# Nanobody replacements against a bacterial VOC domain-containing protein

Target, a VOC domain-containing protein from bacteria: MIEGISAITLGTHDMARAVHFYRSLGFELLYGGEAAAFTSFRAGTGYLNLTAQPDDKHWSWWGRVIFYVADVDGTYERARAADWQPSSTPRDAEWGERYFHLTDPDGHELSFARPLS

Starting nanobody, numbered sequentially along the chain: QVQLVESGGGLVQAGGSLRLSCAASGRTSSIILMGWFRQAPGKEREIVGAILLGAGLTYYADSVRGRVTISRDYAQNTVYLQMNSLKPEDTAVYYCAAALPGEGLKLEEISSYDYWGQGTQVTVSS

Modelled complex:
């Protein structure tokens, strides 16, 4: 039986830039930091990790990570205040969530969402 | 707020194996690193191996690389150190250590660790 997702680990070519991005959105750093080869953030009961990769390591679009947050509009305003560019303002989906999308500095696609009810 | 209790030490002949256990209790949800250190008579305490609990990233000292494995029992908040091909120079008191979250922590650095066990003696006879 699959019991859950323990962690998502994302590659980065610039750890300082990536750490700054996630901290500006309110992610809690647990290990590592801007000068580290590996950084870990709390993501509820799991983890969001960053691993430094050499410049010749490439990746393409692979999907999306969806984070539930308590305040979608507040998270959007954090992103805007830090000069990140969400693809749109938050909106309500017909499937019953409020959400917005944001791409991190390494091209990883994210969503920030919360159930409407 | 965290207590660490080592077990599994003892006397073993050279070439033999031991498995050390470290059980963590108390406010363990805050711990991000667990590691094993050792101190031989007349020497400074040194890293043996460590694990980052969220990612399974491990570190092993060169003097033990290939002979030890660190692993975790998530259900019991327990970390193990499996030691194989033991040598008389592995004789030491082995300490379990744990670290709270923080920027700039390094698995291999003793200064990263906030909590320490009382130690368990490992003696390897020739």
């Amino acid at each position: 039986m699959i019991e859950g997702i323990s962690a998502i680990t994302l590659g980065t070519h610039d750890m300082a830039r990536a750490v700054h991005f996630y901290r500006s959105l309110g992610f809690e750093l647990l290990y590592g930091g801007e000068a580290a080869a590996f950084t870990s953030f709390r993501a509820g009961t799991g983890y969001l990790n960053l691993t430094a990769q050499p410049d010749d390591k490439h990746w393409s679009w692979w999907g999306r990570v969806i984070f539930y947050v308590a305040d979608v509009d507040g998270t959007y305003e954090r992103a805007r205040a830090a000069d990140w560019q969400p693809s749109s303002t938050p909106r309500d989906a017909e499937w019953g969530e409020r959400y917005f999308h944001l791409t991190d500095p390494d091209g990883h696609e994210l969503s920030f969402a919360r159930p409407l009810s | 707020q965290v207590q660490l209790v080592e077990s599994g030490g003892g006397l073993v002949q050279a070439g033999g194996s031991l498995r050390l256990s470290c059980a963590a209790s108390g406010r363990t949800s805050s711990i991000i690193l667990m590691g094993w250190f050792r101190q031989a008579p007349g020497k400074e305490r040194e890293i043996v191996g460590a694990i980052l609990l969220g990612a399974g990233l491990t570190y092993y000292a060169d003097s033990v690389r290939g002979r030890v494995t660190i692993s975790r029992d998530y259900a019991q908040n327990t970390v193990y150190l499996q030691m194989n091909s033991l040598k008389p120079e592995d004789t030491a008191v082995y300490y379990c250590a744990a670290a709270l979250p923080g920027e700039g922590l390094k698995l291999e650095e003793i200064s990263s660790y906030d909590y320490w066990g009382q130690g368990t003696q490992v003696t390897v006879s020739s």

Every structure and binding outcome here comes from computational prediction, and none from measurement.

## Round 1: L52->W/L105->F

Replacing the nanobody's L52 with tryptophan and L105 with phenylalanine is expected to reduce affinity sharply. In the starting design, L52 in CDR2 rests against the target's Y31 and F38, and L105 in CDR3 also meets Y31. The variant cannot be placed reliably on the target, so its contacts are unknown. Larger, rigid rings may crowd this aromatic surface, though neither replacement can be blamed individually.

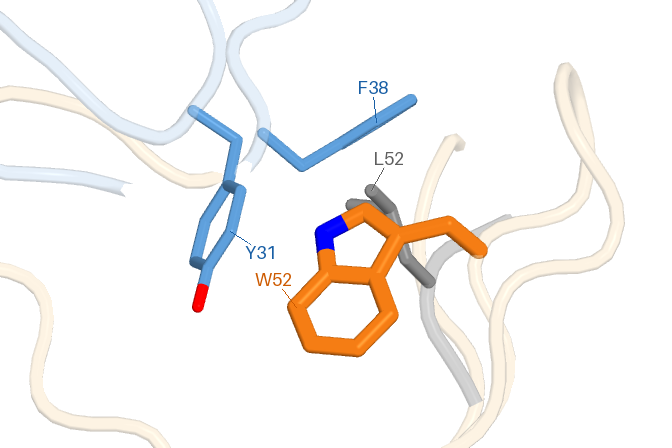
L52->W beside target Y31 and F38, with the old side chain in gray, the new one in orange and target residues in blue. Dashes in these pictures mark polar contacts in a single prediction; only those that persist from model to model count as bonds in the text.

## Round 2: L105->I/L107->F

This CDR3 pair gives a poorer predicted binder than the starting design. Both original leucines lie against target Y31, and the variant has no dependable docked structure. Isoleucine branches closer to the backbone and phenylalanine is bulkier, so keeping both positions hydrophobic may not be enough to preserve the fit.

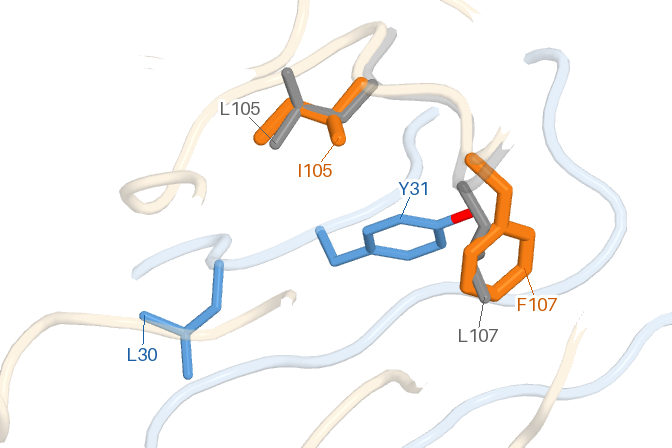
L105->I/L107->F near target L30 and Y31.

## Round 3: L33->A

Shortening L33 in CDR1 to alanine is expected to hurt. The leucine reaches target Y31, and without it the binding arrangement becomes uncertain. Alanine may leave a gap beside that ring or give the neighboring nanobody loops less support. The starting design is kept.

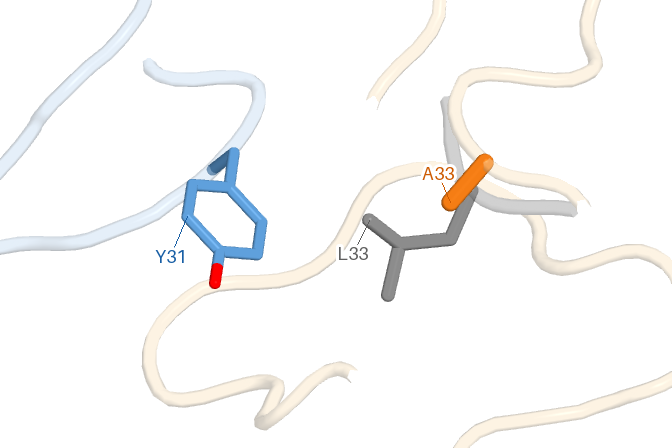
L33->A next to target Y31.

## Round 4: L57->I

Predicted affinity is essentially unchanged by L57->I in CDR2. Isoleucine leans on target F38 just as leucine does, suggesting that this contact is not sensitive to side-chain shape. With nothing gained, leucine stays.

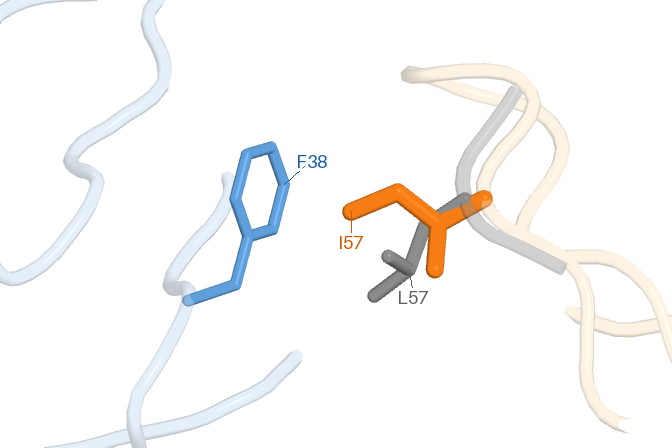
L57->I next to target F38.

## Round 5: G54->S/L107->M

Together, G54->S in CDR2 and L107->M in CDR3 are expected to enhance affinity greatly. Glycine only grazes the target's strand residues A7, Y47 and N49. Serine hydrogen-bonds to target S40, sits against Y47 and forms a backbone hydrogen bond to N49. Methionine keeps the contact that L107 made with target Y31.

A small hydroxyl-bearing side chain plausibly suits this polar patch, since it can reach a partner without needing much room. The new contacts point to serine, but this round cannot divide the credit. Both replacements are carried forward in the best design so far.

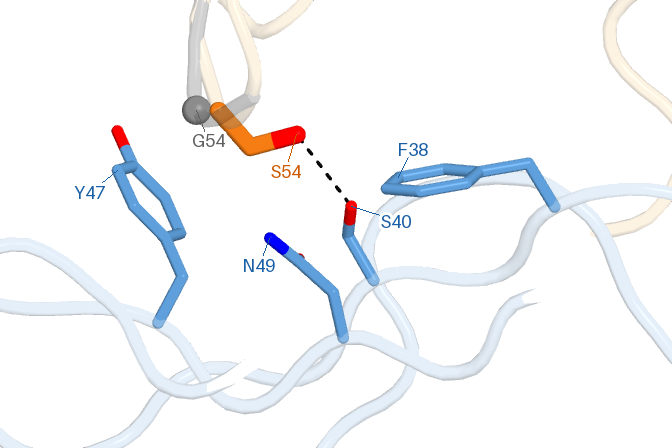
G54->S among target F38, S40, Y47 and N49.

## Round 6: S54->A/T58->L

Against the new best design so far, S54->A/T58->L is expected to reduce affinity. Alanine still touches target Y47, but the hydrogen bonds to S40 and N49 disappear. Position 58, also in CDR2, has no lasting target contact as threonine or leucine. The lost polar contacts are the likelier cause, although an indirect effect of L58 is possible.

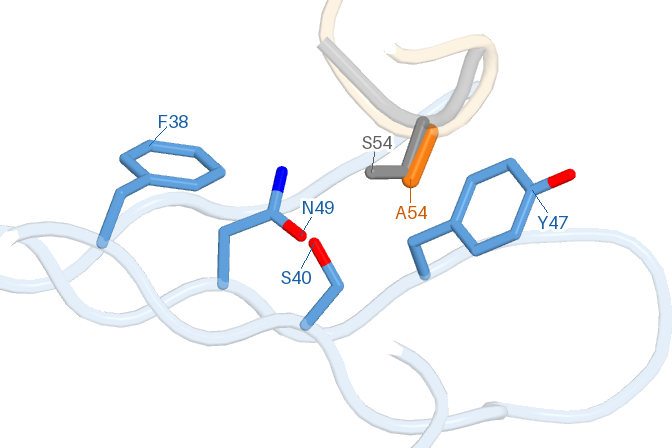
S54->A among target F38, S40, Y47 and N49.

## Round 7: S54->M

Methionine at position 54 makes a much poorer predicted binder. It touches target L30, S40 and Y47 but gives up serine's hydrogen bonds. CDR1 contacts shift too: nanobody I32 moves from target L30 to Y31, and nanobody L33 loses Y31. The long side chain appears to disturb the surrounding fit, and its added nonpolar contact does not compensate.

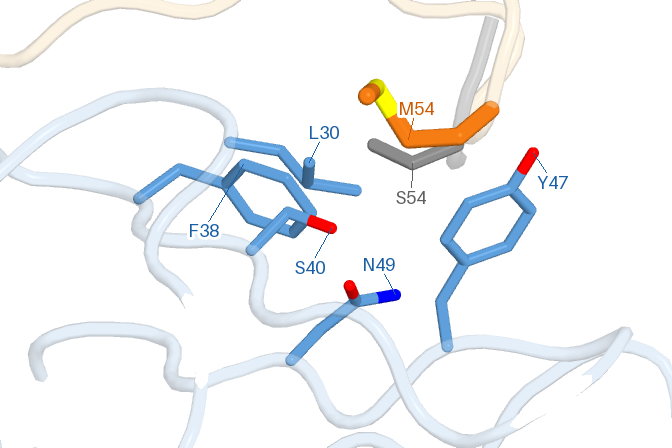
S54->M with target L30, F38, S40, Y47 and N49.

## Round 8: L105->Y

Swapping L105 for tyrosine is expected neither to help nor to hurt. Tyrosine only brushes target Y31, where leucine sat firmly, and nanobody L33 also loses its contact with that ring. The contacts do not explain why this costs nothing, but position 105 evidently can accept an aromatic residue. L105 is retained.

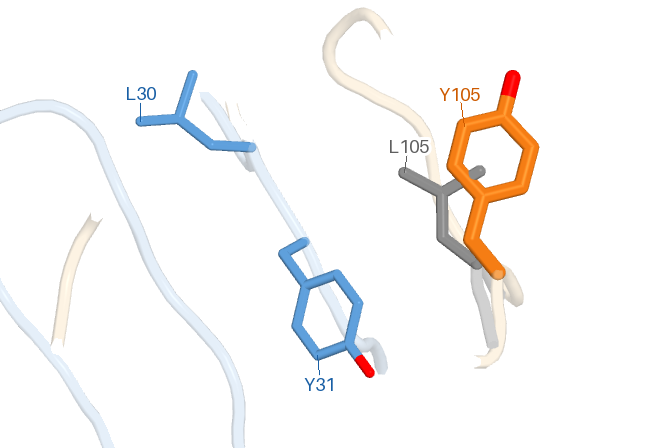
L105->Y near target L30 and Y31.

## Round 9: S54->K

A large drop in affinity is expected from S54->K. Serine's links to target S40, Y47 and N49 give way to a complex too uncertain to interpret. Like methionine, lysine is probably too long for the site, and it also brings a charge that would be costly to bury.

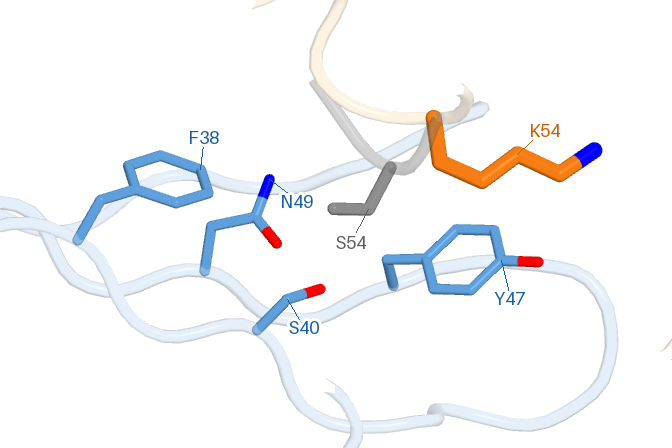
S54->K among target F38, S40, Y47 and N49.

## Round 10: S54->K/G102->V

Combining S54->K with G102->V in CDR3 is expected to hurt badly. In the best design so far, S54 engages the polar patch and G102 forms a backbone-to-backbone hydrogen bond with target L30. The variant yields no trustworthy placement. Valine could restrict the loop's backbone, but lysine alone already causes a large predicted loss, so valine's effect is unknown.

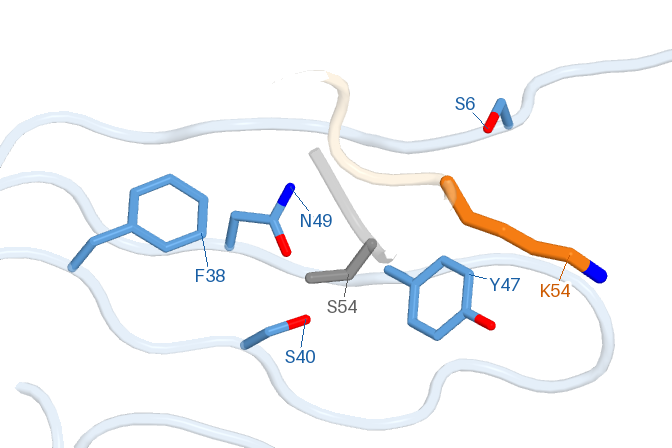
S54->K with target S6, F38, S40, Y47 and N49.

## Round 11: L52->F/L53->Y

These neighboring CDR2 replacements produce a far poorer predicted binder. L52 normally contacts target Y31 and F38, while L53 makes only glancing contact with Y47. The model cannot settle on a complex for the variant. Adjacent rings may overcrowd the loop that presents S54, though their separate effects are unresolved.

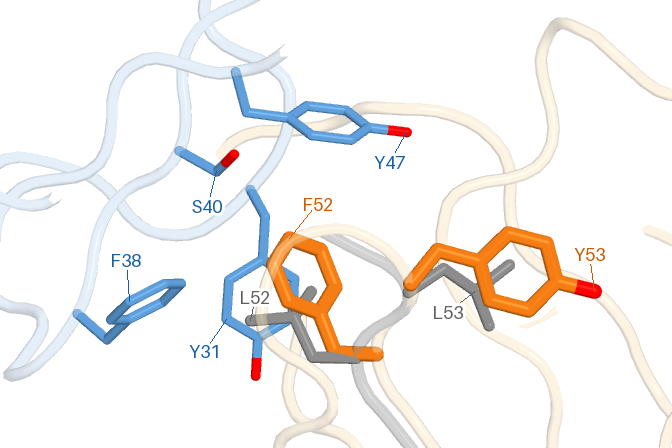
L52->F/L53->Y near target Y31, F38, S40 and Y47.

## Round 12: L52->R/L105->P

Affinity is expected to fall steeply with L52->R/L105->P. Both leucines contact target Y31, L52 also meets F38, and no reliable arrangement emerges without them. Arginine puts a charge where a nonpolar side chain fitted, while proline constrains the CDR3 backbone. Either could be responsible.

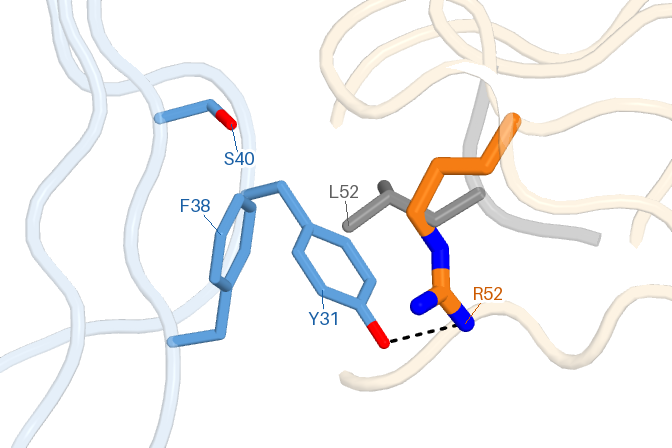
L52->R near target Y31, F38 and S40.

## Round 13: I32->V/P101->M

Pairing I32->V in CDR1 with P101->M in CDR3 is expected to reduce affinity. Both positions keep their contact with target L30, and methionine also reaches target E28. However, nanobody S54 loses its backbone hydrogen bond to target N49. A smaller residue at 32 or the loss of proline's rigidity may shift the nanobody enough to outweigh the added contact.

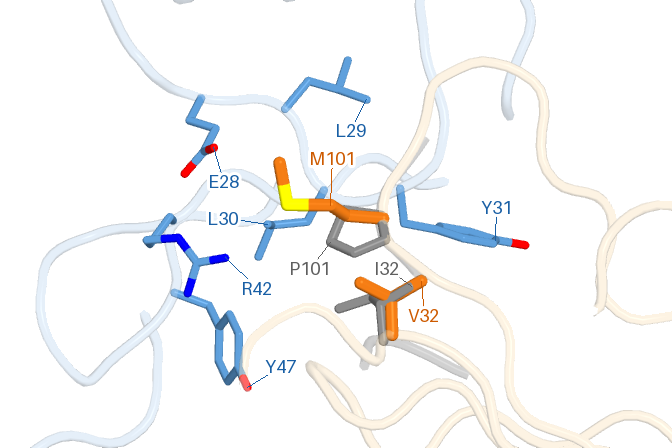
I32->V/P101->M near target E28, L29, L30 and Y31.

## Round 14: S54->A

On its own, S54->A is expected to hurt. Alanine keeps the contact with target Y47 and, this time, the backbone hydrogen bond to N49, but loses the hydrogen bond to S40. Because alanine is serine without its hydroxyl, this is the clearest evidence that the hydroxyl contributes. The milder penalty than with methionine or lysine suggests that small size matters too.

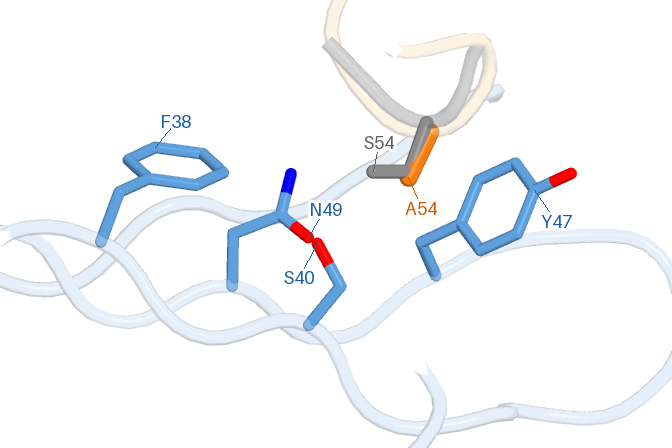
S54->A beside target F38, S40, Y47 and N49.

## Round 15: I32->N/G104->S

With I32->N in CDR1 and G104->S in CDR3, the nanobody is a poorer predicted binder. Asparagine still meets target L30 and adds Y47, while serine preserves the backbone pairing with target G32. Nanobody I31 gains a backbone hydrogen bond to Y47, but L33 loses target Y31 and L57 loses target F38. The interface seems to rearrange unprofitably, perhaps because asparagine is a less suitable partner for L30, though S104 may also contribute.

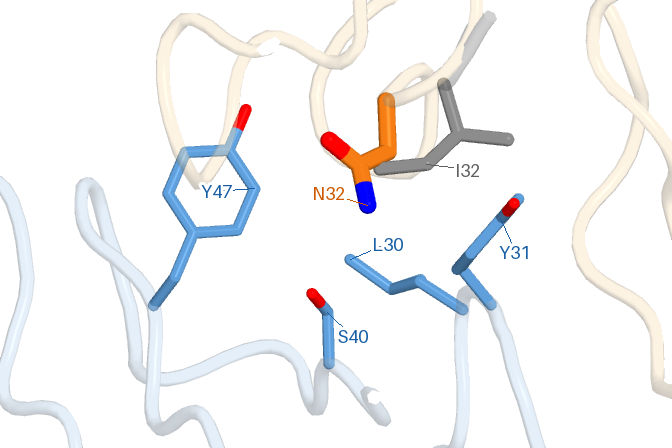
I32->N near target L30, Y31, S40 and Y47.

## Round 16: I32->V/L52->M

Though chemically conservative, I32->V/L52->M is expected to reduce affinity. Valine still contacts target L30, and methionine still contacts target Y31 and F38, so the contacts alone do not explain the loss. The fit may be subtly looser. Round 13 shares I32->V, but neither round isolates it.

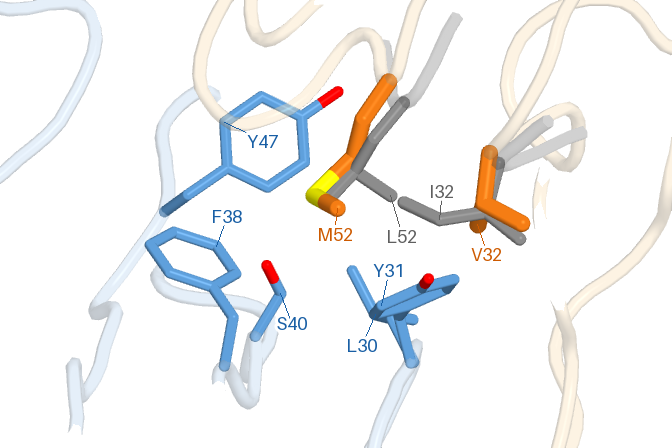
I32->V/L52->M near target L30, Y31, F38, S40 and Y47.

## Round 17: S112->D

Aspartate in place of S112 in CDR3 is expected to enhance affinity. Neither residue makes a persistent contact with the target, so direct interactions cannot account for the gain. The negative charge might influence the loop's shape or longer-range electrostatics, but that is speculation. D112 joins S54 and M107 in the best design so far.

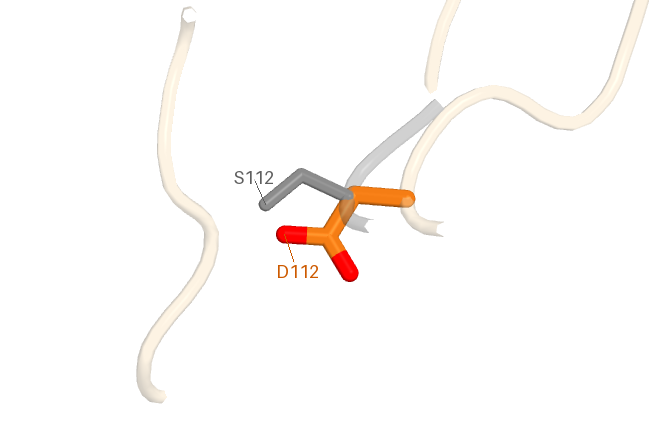
S112->D, with no target residue close enough to be drawn.

## Round 18: S29->Y/L57->A

S29->Y in CDR1 and L57->A in CDR2 together leave predicted affinity about where it was. Position 29 keeps its hydrogen bond to target R42, which runs through the backbone and so can survive a new side chain. Alanine at 57 no longer holds against target F38. That contact may be dispensable, or tyrosine may offset its loss. Neither replacement is kept.

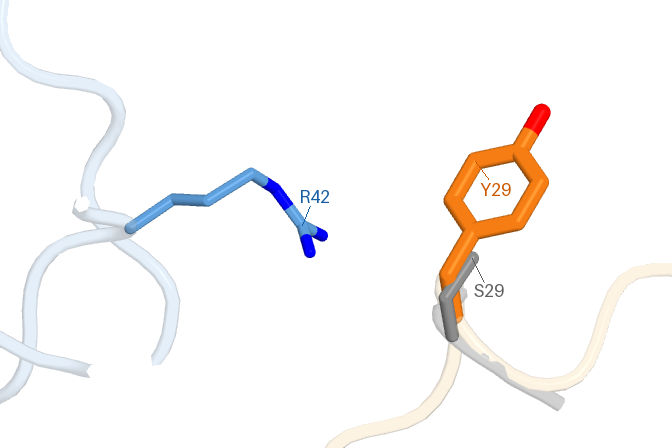
S29->Y next to target R42.

## The final design

The best design overall carries G54->S/L107->M/S112->D. It is a much better predicted binder than the starting nanobody, and its interface is modelled with confidence. M107 is not among its steady target contacts, so that replacement's contribution remains unclear.

Final sequence: QVQLVESGGGLVQAGGSLRLSCAASGRTSSIILMGWFRQAPGKEREIVGAILLSAGLTYYADSVRGRVTISRDYAQNTVYLQMNSLKPEDTAVYYCAAALPGEGLKMEEISDYDYWGQGTQVTVSS

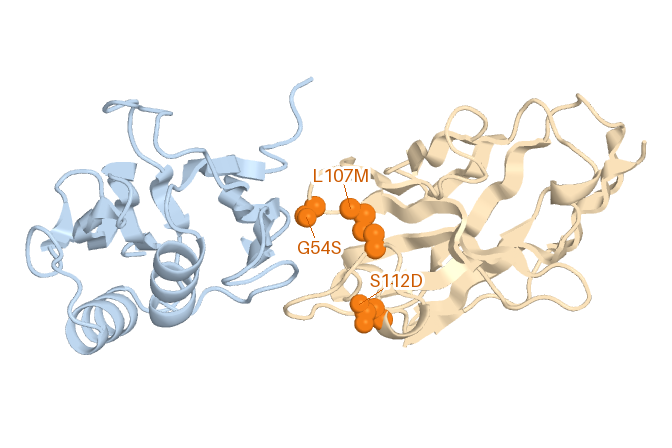
The whole final complex, with the target in pale blue, the nanobody in pale orange and the side chains that differ from the start as orange spheres.

## What this target wants from a binder

The predictions favor a small hydrogen-bonding residue at nanobody position 54, facing target S40, Y47 and N49. Serine is the best of those tried. Alanine gives up predicted affinity, and the long side chains of methionine and lysine give up much more.

Around target L30, Y31 and F38, they favor keeping the nanobody's existing nonpolar set: I32 and P101 against L30, L33 against Y31, and L52 against both Y31 and F38, with A55 also meeting F38. Every variant that alters 32 or 52 fares worse, though always with a second replacement present. Positions 57 and 105 appear more forgiving, accepting isoleucine and tyrosine respectively without benefit.

The modelled complex also pairs the backbones of nanobody G102 and G104 with target L30 and G32, and links the backbone of nanobody S29 to target R42. Nanobody E103, which no round alters, forms a salt bridge with target R23 and touches L29 and G33. Away from the contacts, aspartate is favored over serine at 112.

Overall, the predictions argue against bulk or positive charge at 52 and 54, against trimming L33 to alanine, and against accepting new contacts at the expense of S54's hydrogen bonds.